# Lecture Notes: Point Mutations in a Nanobody Against a Myxococcia Glyoxalase

The target is a glyoxalase from Myxococcia; the sequence shown may be one domain of it.

Target sequence: MIEHVSLRCSDSKASRRFYERALKPLGYRCDMKYGDSFGFKDEAGRHDFWVTAGKVGTPTHVAFLAPSKAAIDAFHAAALKEGGKDNGEPGPREGYAAYAAFAFDLDGNNVEAVLWESAPAASGRKRPAAAGKRKKKVARR

Starting nanobody: QVQLQESGGGLVQAGGSLRLSCAVSGITVSEAGMYWYRQAPGKQRELVAIIYRSGAAYYADSAKGRFTISRDNTKNTVYLQMDNLKPEDTAVYYCNAFPQRQEYWGQGTQVTVSS

A model of the two together, with the target as the first chain:
């Protein structure tokens, strides 16, 4: 289990707003601040996601579990409203029995919301992170 | 060959209405999310409305309660009904889609709202 992730951002106030809006449908709230860092608490009370002001390096990928397809639709719409860019519309992912959406945040990080639909055949799921990111970069130049 | 073509723009007085159309060819309109953006002079292009493949619709705060996105699968067309128009809605409006991971834009249609 990953205990937490911290993403660097070029504008911590803008990224705080982006993630507050985009992650709200997934049950997250921003309730902690340490200097230029903002912490997000999930519905279980864990602060597992952070954004921190700093020099932005190579973009990365983070995926969040979503409680419903409607939450994933709302996540993607909110990300685009807050200045994110589409990187994979909400919808089924044929190769691994999931519903997912992807958006670039304000610094180009690939942010995903995912719902695993019905227990697929064991070990039949594939991680979308690298494939989606690579395919998105090629297709969405 | 995917093509998007907007129409229905024009000059309208504040408080008026317009319906924008986006004629889609090369794909089925219900098999991709469809997006409306706008760009006012000197401003960045901004999202206005989304209709996802599911039929769920989402709106920018500036559009909520005044604009309605819809689609007609028979005509392979997406619409943006714009009511209670304000001078701040003056912009070029663009239809956009990302079928098969390729981005497509229409040419845009000008909407001008006079006070």
């Amino acid at each position: 289990m990953i205990e937490h992730v911290s993403l660097r951002c070029s504008d911590s106030k803008a990224s705080r707003r982006f993630y507050e809006r985009a992650l709200k449908p997934l049950g997250y709230r921003c309730d902690m601040k340490y200097g230029d860092s903002f912490g997000f608490k999930d519905e279980a009370g864990r602060h597992d996601f952070w954004v921190t002001a700093g020099k932005v390096g190579t973009p990365t990928h983070v995926a969040f579990l979503a409680p419903s397809k409607a939450a994933i639709d709302a996540f993607h719409a909110a990300a685009l409203k807050e200045g994110g860019k589409d990187n994979g519309e909400p919808g089924p992912r044929e190769g691994y029995a999931a519903y997912a959406a992807f958006a670039f945040d304000l610094d180009g990080n690939n942010v995903e919301a995912v719902l695993w639909e019905s227990a697929p055949a064991a070990s039949g799921r594939k991680r979308p992170a690298a494939a989606g990111k690579r395919k998105k970069k090629v297709a969405r130049r | 060959q995917v093509q998007l073509q907007e129409s229905g723009g024009g000059l309208v007085q504040a408080g008026g209405s317009l319906r924008l159309s986006c004629a889609v060819s090369g794909i089925t309109v219900s098999e991709a999310g469809m997006y409306w953006y706008r760009q006012a002079p000197g401003k960045q292009r901004e999202l206005v409305a989304i209709i996802y493949r599911s039929g769920a619709a989402y709106y920018a705060d500036s559009a909520k309660g005044r604009f309605t996105i819809s689609r007609d699968n028979t005509k392979n067309t997406v619409y943006l009904q714009m009511d209670n128009l304000k001078p701040e809605d003056t912009a070029v409006y663009y239809c956009n889609a990302f079928p098969q991971r390729q981005e497509y834009w229409g040419q845009g249609t000008q909407v001008t709202v006079s006070s």

Every complex described here was modelled, and every binding outcome is a prediction drawn from those models, not a laboratory measurement.

## Step 1: F98W

The first mutation, F98W, was made in the starting design, which served as the parent, meaning the best design so far. It was expected to reduce affinity, so the parent stayed. Phe98 (counting straight along the chain) lies in CDR3, where it packed against the target's Asp86. The tryptophan variant could not be placed reliably, so its own contacts are unknown. One possible reason is that a bulkier aromatic ring offers little to an acidic neighbor.

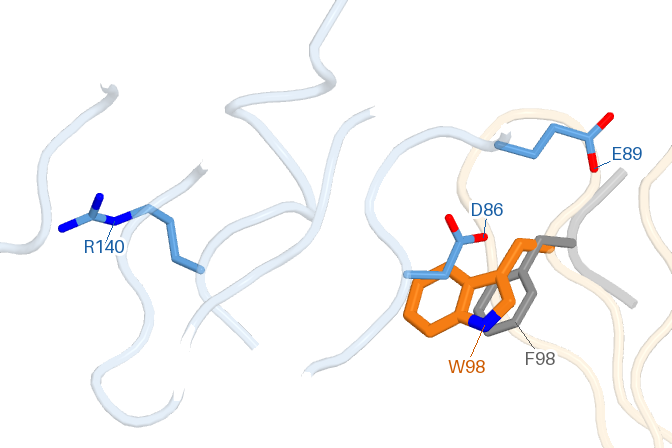
F98W, with the old side chain in gray, the new one in orange and the target's Asp86, Glu89 and Arg140 in blue. Dashes in these pictures mark polar contacts in a single prediction; the text counts only contacts that most of the models share.

## Step 2: G33V and Y58K

This step combined G33V in CDR1 with Y58K in CDR2. The pair was predicted to be severely damaging, and the parent was kept. In the parent, Gly33 made a backbone hydrogen bond to the target's Glu89, while Tyr58 packed on the target's Asp73, Ala74 and Ala77. With the variant, the model gave no dependable placement. Lysine lacks the aromatic ring that had covered the two alanines, which may have contributed, but the two mutations were never separated and neither can be blamed alone.

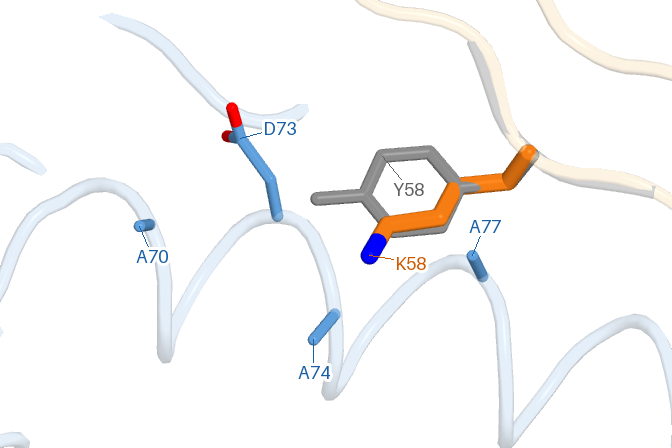
Y58K laid onto the earlier design's pose, with the target's Ala70, Asp73, Ala74 and Ala77.

## Step 3: Y52H

Y52H, in CDR2, was expected to reduce affinity greatly, and the parent did not change. Tyr52 had been a busy residue: it packed on the target's Asp73, His76, Ala77 and Pro90, and its side chain hydrogen-bonded to His76 and to the backbone of Ala77. No trustworthy pose was found for the histidine version. Histidine is smaller and has no phenolic hydroxyl, so it probably could not replace this whole set of contacts.

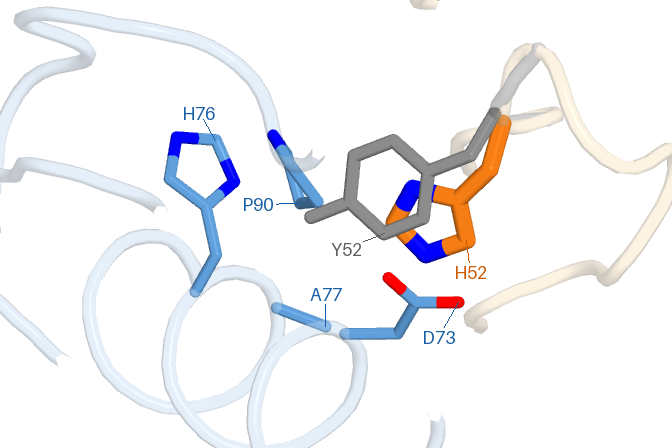
Y52H laid onto the earlier design's pose, with the target's Asp73, His76, Ala77 and Pro90.

## Step 4: Y59P and Q102A

Here Y59P in CDR2 was paired with Q102A in CDR3. Together they were predicted to be advantageous, and both were carried into a new parent. Neither Tyr59 nor Gln102 had held a steady contact with the target. Afterwards, the backbone of Pro59 hydrogen-bonded to the target's Lys81, while Ala102 still touched nothing consistently. The new bond may account for some of the gain, but this step alone could not divide the credit.

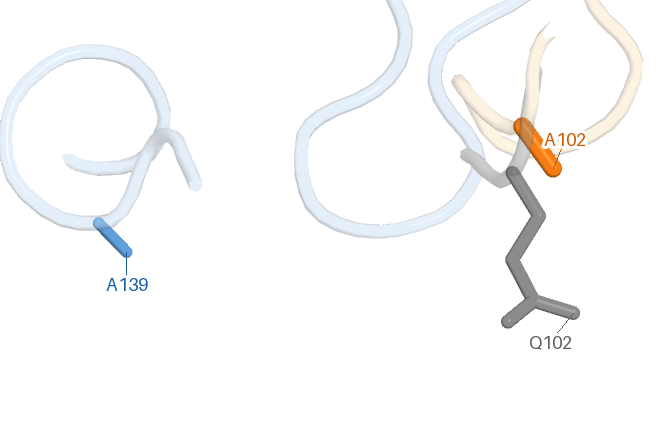
Q102A, with the target's Ala139.

## Step 5: Y35N and F98T

Y35N in CDR1 was introduced along with F98T in CDR3. The pair was predicted to be highly damaging, so neither was kept. In the parent, Tyr35 packed on the target's Leu80 and Glu89 and hydrogen-bonded to Glu89, whereas Phe98 now made only marginal contact with Asp86 and Glu89. The double variant had no reliable pose. Asparagine's small polar side chain would cover Leu80 poorly, a plausible reason for part of the loss, though the shares of the two mutations remain unknown.

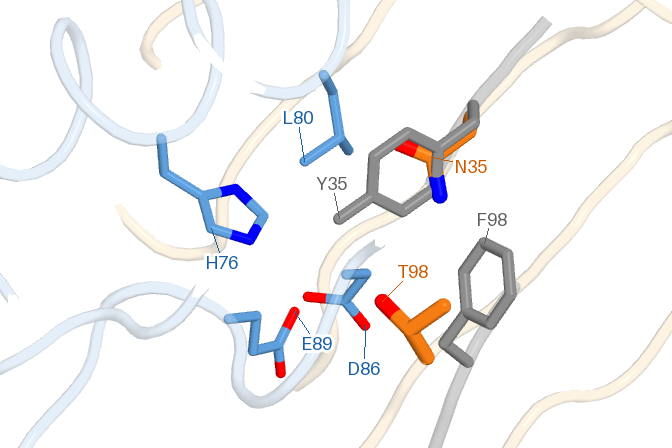
Y35N and F98T, with the target's His76, Leu80, Asp86 and Glu89.

## Step 6: Y35Q

Y35Q tested CDR1 position 35 by itself. A large drop in affinity was expected, and the parent remained in place. Tyr35 had combined packing on the target's Leu80 and Glu89 with a hydrogen bond to Glu89. The glutamine variant could not be positioned with confidence. Glutamine is polar enough to hydrogen-bond but has no aromatic ring, which suggests that polarity alone was not sufficient here.

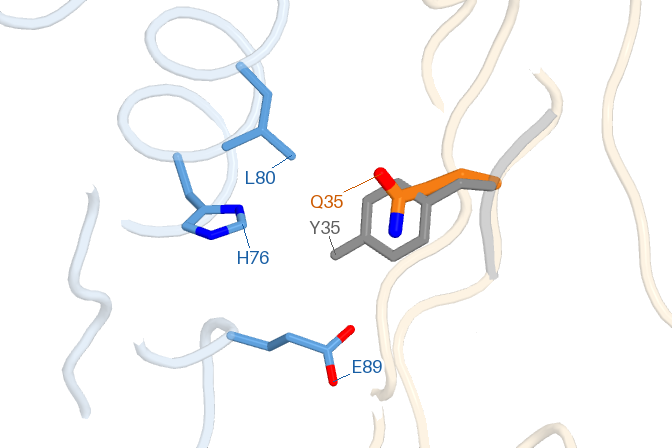
Y35Q laid onto the earlier design's pose, with the target's His76, Leu80 and Glu89.

## Step 7: Y58N

Y58N, in CDR2, was predicted to be severely damaging and was not carried forward. Tyr58 packed on the target's Asp73, Ala74 and Ala77, and its side chain hydrogen-bonded to the backbone of Ala74. The asparagine version gave no pose worth interpreting. The likely problem is size: asparagine is polar, but it has far less surface to lay against the alanines.

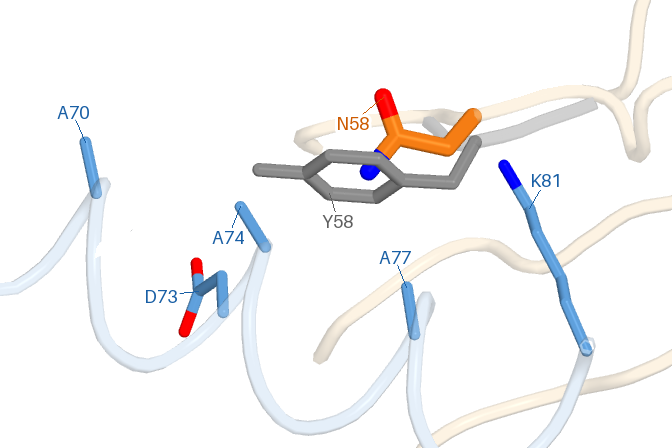
Y58N laid onto the earlier design's pose, with the target's Ala70, Asp73, Ala74, Ala77 and Lys81.

## Step 8: R53N and Y58W

Two CDR2 mutations, R53N and Y58W, were made together. The combination was expected to reduce affinity sharply, and the parent was retained. Arg53 had only grazed the target's Pro90 and Pro92, while Tyr58 kept its packing on Asp73, Ala74 and Ala77 and its bond to the backbone of Ala74. Since the variant's placement was uncertain, the contacts do not show which mutation did the harm.

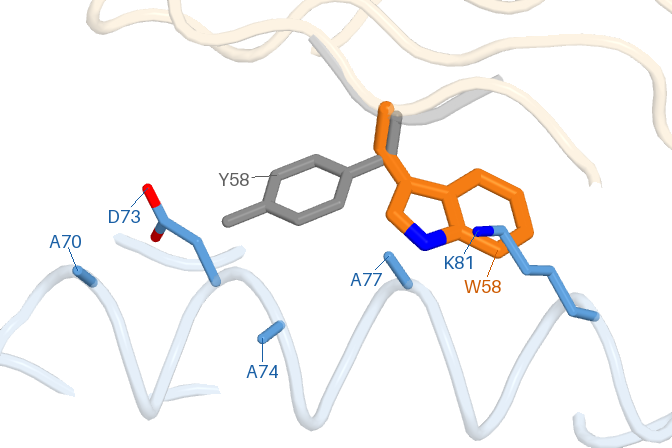
Y58W laid onto the earlier design's pose, with the target's Ala70, Asp73, Ala74, Ala77 and Lys81.

## Step 9: Y35W

Y35W returned to CDR1. It was predicted to be strongly damaging, leaving the parent as it was. The tyrosine being replaced packed on the target's Leu80 and Glu89 and hydrogen-bonded to Glu89. Again the model offered no confident arrangement. Tryptophan keeps an aromatic surface but is larger and has no hydroxyl, so an aromatic ring by itself was apparently not enough either.

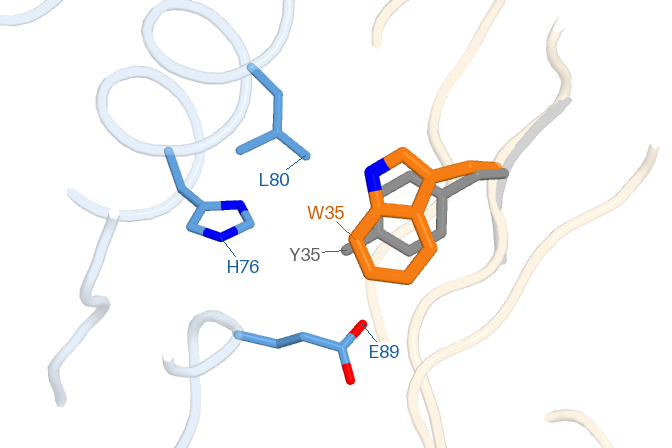
Y35W laid onto the earlier design's pose, with the target's His76, Leu80 and Glu89.

## Step 10: Y58P

Y58P, in CDR2, was expected to cause a large loss of affinity, and the parent was unchanged. It removed the side chain that packed on the target's Asp73, Ala74 and Ala77 and hydrogen-bonded to the backbone of Ala74. No firm pose emerged for the variant. Proline has neither an aromatic ring nor a hydroxyl, so it probably could not make up for either kind of contact.

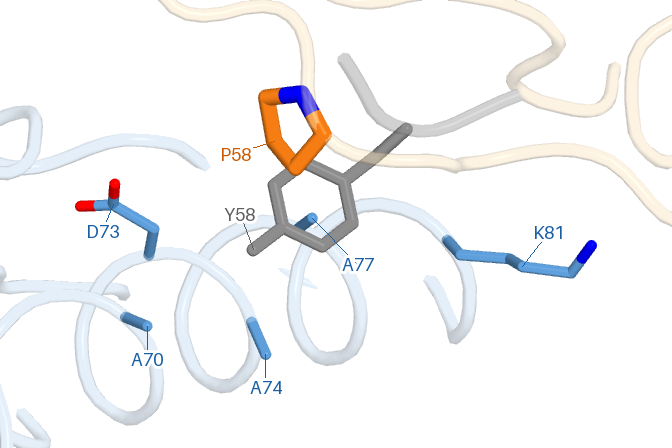
Y58P, with the target's Ala70, Asp73, Ala74, Ala77 and Lys81.

## Step 11: Y52M

Y52M, also in CDR2, was predicted to be very damaging and was set aside. Tyr52 still packed on the target's Asp73, His76, Ala77 and Pro90 and hydrogen-bonded to His76 and the backbone of Ala77. The methionine variant's pose was too uncertain to read. Methionine is greasy and can pack, but it has no hydroxyl to replace those hydrogen bonds, a likely part of the cost.

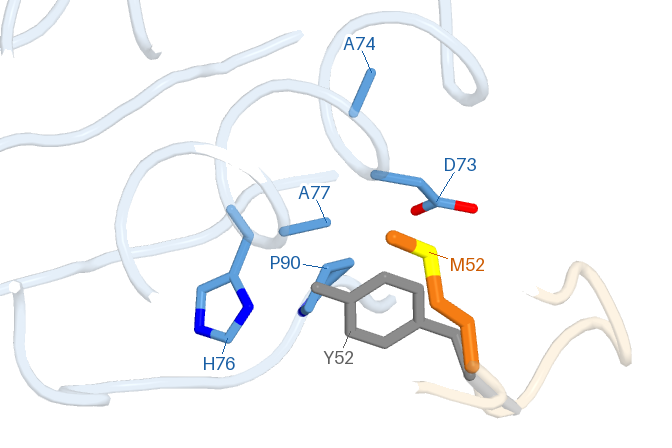
Y52M laid onto the earlier design's pose, with the target's Asp73, Ala74, His76, Ala77 and Pro90.

## Step 12: F98W

F98W was tried again, now in the parent carrying Y59P and Q102A. It was once more expected to reduce affinity, and the parent held its place. This time the variant's contacts could be compared: Phe98 and Trp98 alike made only slight contact with the target's Asp86 and Glu89. The listed contacts therefore do not explain the loss.

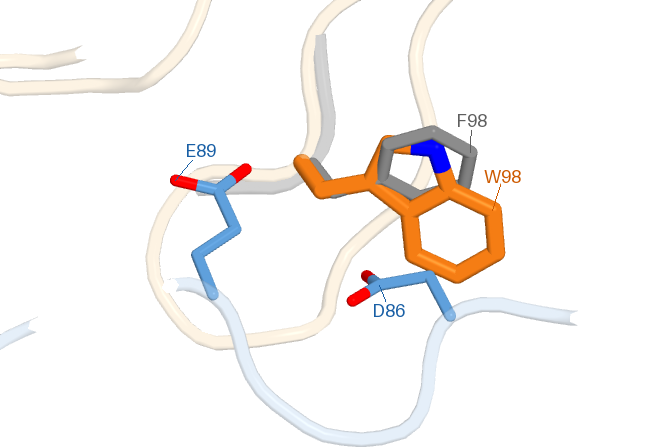
F98W, the old binder laid onto the new pose, with the target's Asp86 and Glu89.

## Step 13: F98K

F98K put a lysine at the same CDR3 position. It was predicted to be advantageous and became part of the parent. Where Phe98 had made only marginal contact with the target's Asp86 and Glu89, Lys98 packed on Asp86. Elsewhere, the binder's Arg53 gained packing on the target's Pro92. Placing a positive side chain beside a negative one is a reasonable explanation for the improvement.

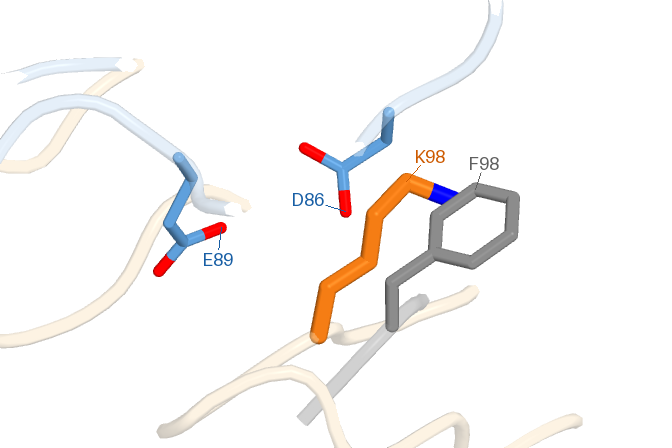
F98K, with the target's Asp86 and Glu89.

## Step 14: Y58W

Y58W was tested alone, in the parent that now had Lys98. It was expected to enhance affinity and was carried forward. Tyr58 had packed on the target's Asp73, Ala74 and Ala77; Trp58 packed on Ala77 and Lys81 instead. Around it, the binder's Tyr35 gained packing on Glu89, Glu46 formed a salt bridge with Lys81, and the backbone of Leu47 hydrogen-bonded to Lys81. In exchange, Tyr52 lost packing on Ala77, Arg53 lost Pro92, and Ser54 lost a hydrogen bond to Asp73. Tryptophan's broad aromatic surface may suit this patch. The same substitution had failed beside R53N, but the parent also differed then, so R53N is a suspect rather than a proven cause.

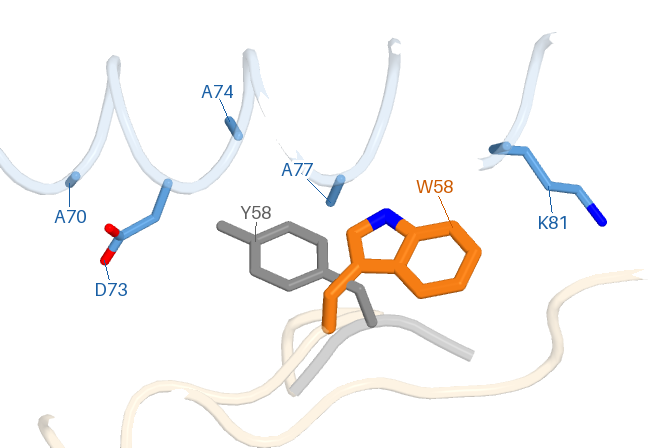
Y58W, with the target's Ala70, Asp73, Ala74, Ala77 and Lys81.

## Step 15: A102Q

A102Q restored the original CDR3 glutamine. The change was predicted to be advantageous, and it entered the parent. Neither Ala102 nor Gln102 made a steady contact with the target, so the contacts offer no explanation. The result does suggest that Q102A was not the helpful half of step 4, although the surrounding design had changed since.

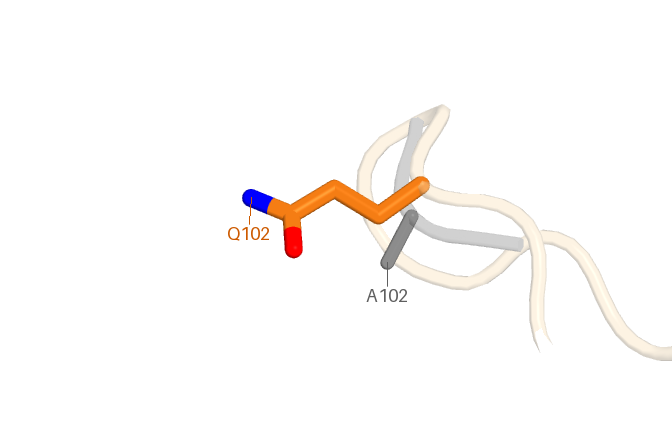
A102Q, with no target residue close enough to be drawn.

## Step 16: Y35Q

Y35Q was repeated in the updated parent, with Pro59, Trp58 and Lys98 in place. A severe loss of affinity was again expected, and the mutation was dropped. Tyr35 was still packing on the target's Leu80 and Glu89 and hydrogen-bonding to Glu89, and the glutamine variant again lacked a dependable pose. The new surroundings had not made the aromatic ring dispensable.

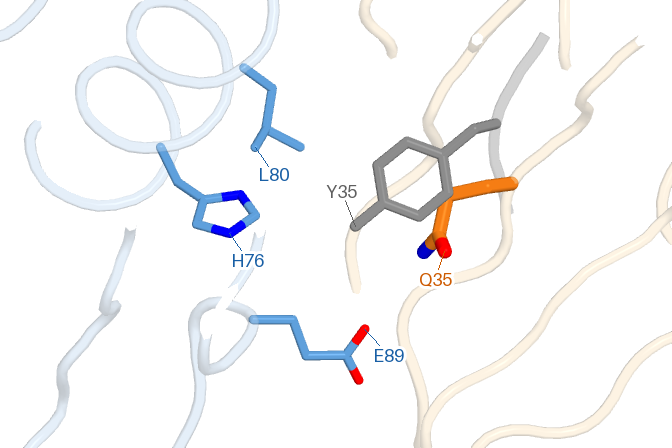
Y35Q, with the target's His76, Leu80 and Glu89.

## Step 17: K98R

K98R exchanged one positive CDR3 side chain for another. It was predicted to be highly damaging, so Lys98 stayed. Lys98 packed on the target's Asp86, while Arg98 only skimmed Leu80 and Asp86. The binder's Tyr52 also lost its hydrogen bond to the backbone of Asp73, and Arg101 lost packing on Asn87. Since both side chains are positive, charge alone cannot explain the preference; arginine's greater bulk may have fitted less well.

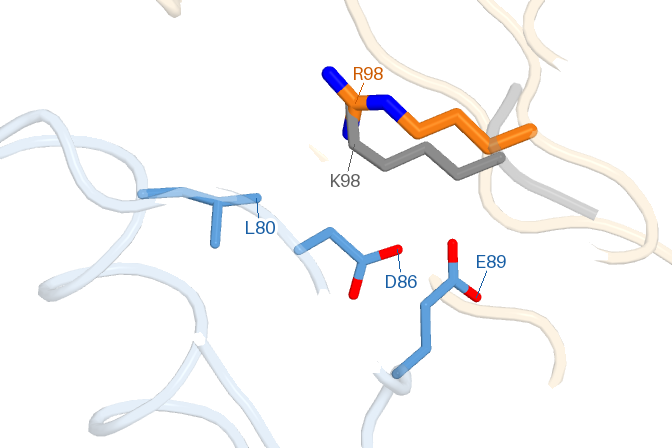
K98R, with the target's Leu80, Asp86 and Glu89.

## Step 18: Y52F

Y52F, in CDR2, was expected to reduce affinity, and the parent was kept. Tyr52 had hydrogen-bonded to the target's His76 and to the backbones of Asp73 and Ala77, while packing on Asp73, His76 and Pro90. Phe52 kept only the packing on Asp73 and Pro90. Tyr35 gained packing on His76, and Arg53 gained a hydrogen bond to the backbone of Glu89, but these did not offset the predicted loss. Phenylalanine differs from tyrosine only in lacking the hydroxyl, so the missing hydrogen bonds are the likely reason.

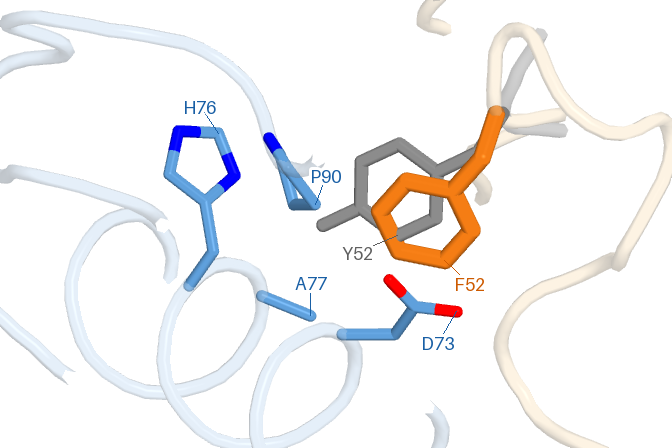
Y52F, with the target's Asp73, His76, Ala77 and Pro90.

## The Final Design

The best design was the parent left by step 15. It differs from the starting nanobody by Y58W, Y59P and F98K, with glutamine back at position 102, and its predicted affinity is far better than the start's.

Final nanobody: QVQLQESGGGLVQAGGSLRLSCAVSGITVSEAGMYWYRQAPGKQRELVAIIYRSGAAWPADSAKGRFTISRDNTKNTVYLQMDNLKPEDTAVYYCNAKPQRQEYWGQGTQVTVSS

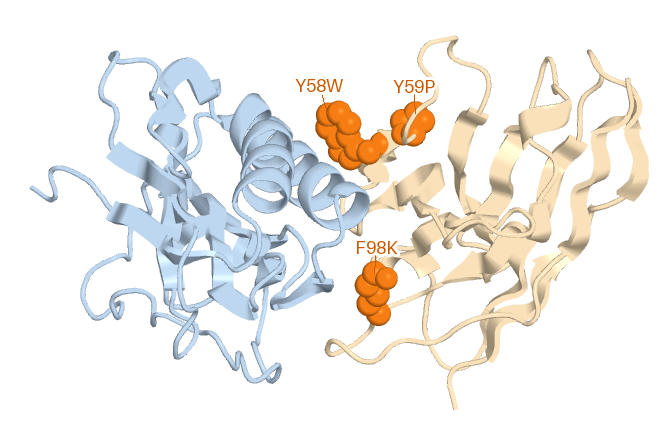
The whole final complex, with the target in pale blue, the binder in pale orange and the side chains that differ from the start as orange spheres.

## What This Target Wants from a Binder

The predictions favor tyrosine at binder positions 35 and 52. At 35, next to the target's Leu80 and Glu89, a side chain that is both aromatic and able to hydrogen-bond did best; glutamine and tryptophan were each far worse, and asparagine failed alongside another mutation. At 52, facing Asp73, His76 and Pro90, the hydroxyl appears to matter: phenylalanine was worse, and histidine and methionine much worse.

Position 58 calls for a large aromatic side chain near the target's Ala77 and Lys81. Tryptophan improved on tyrosine in the later parent, whereas asparagine and proline were very damaging; lysine also failed, but only together with G33V. At position 98, beside Asp86, lysine was favored. Tryptophan and arginine are best avoided there, which shows that neither an aromatic ring nor a positive charge is enough.

Some lessons are less certain. Proline at 59 probably helps, but it was never tested alone. Gly33 and Arg53 were changed only in pairs, so it is prudent to leave them as they are. Glutamine is preferred at 102 in the final setting, for reasons the contacts do not reveal.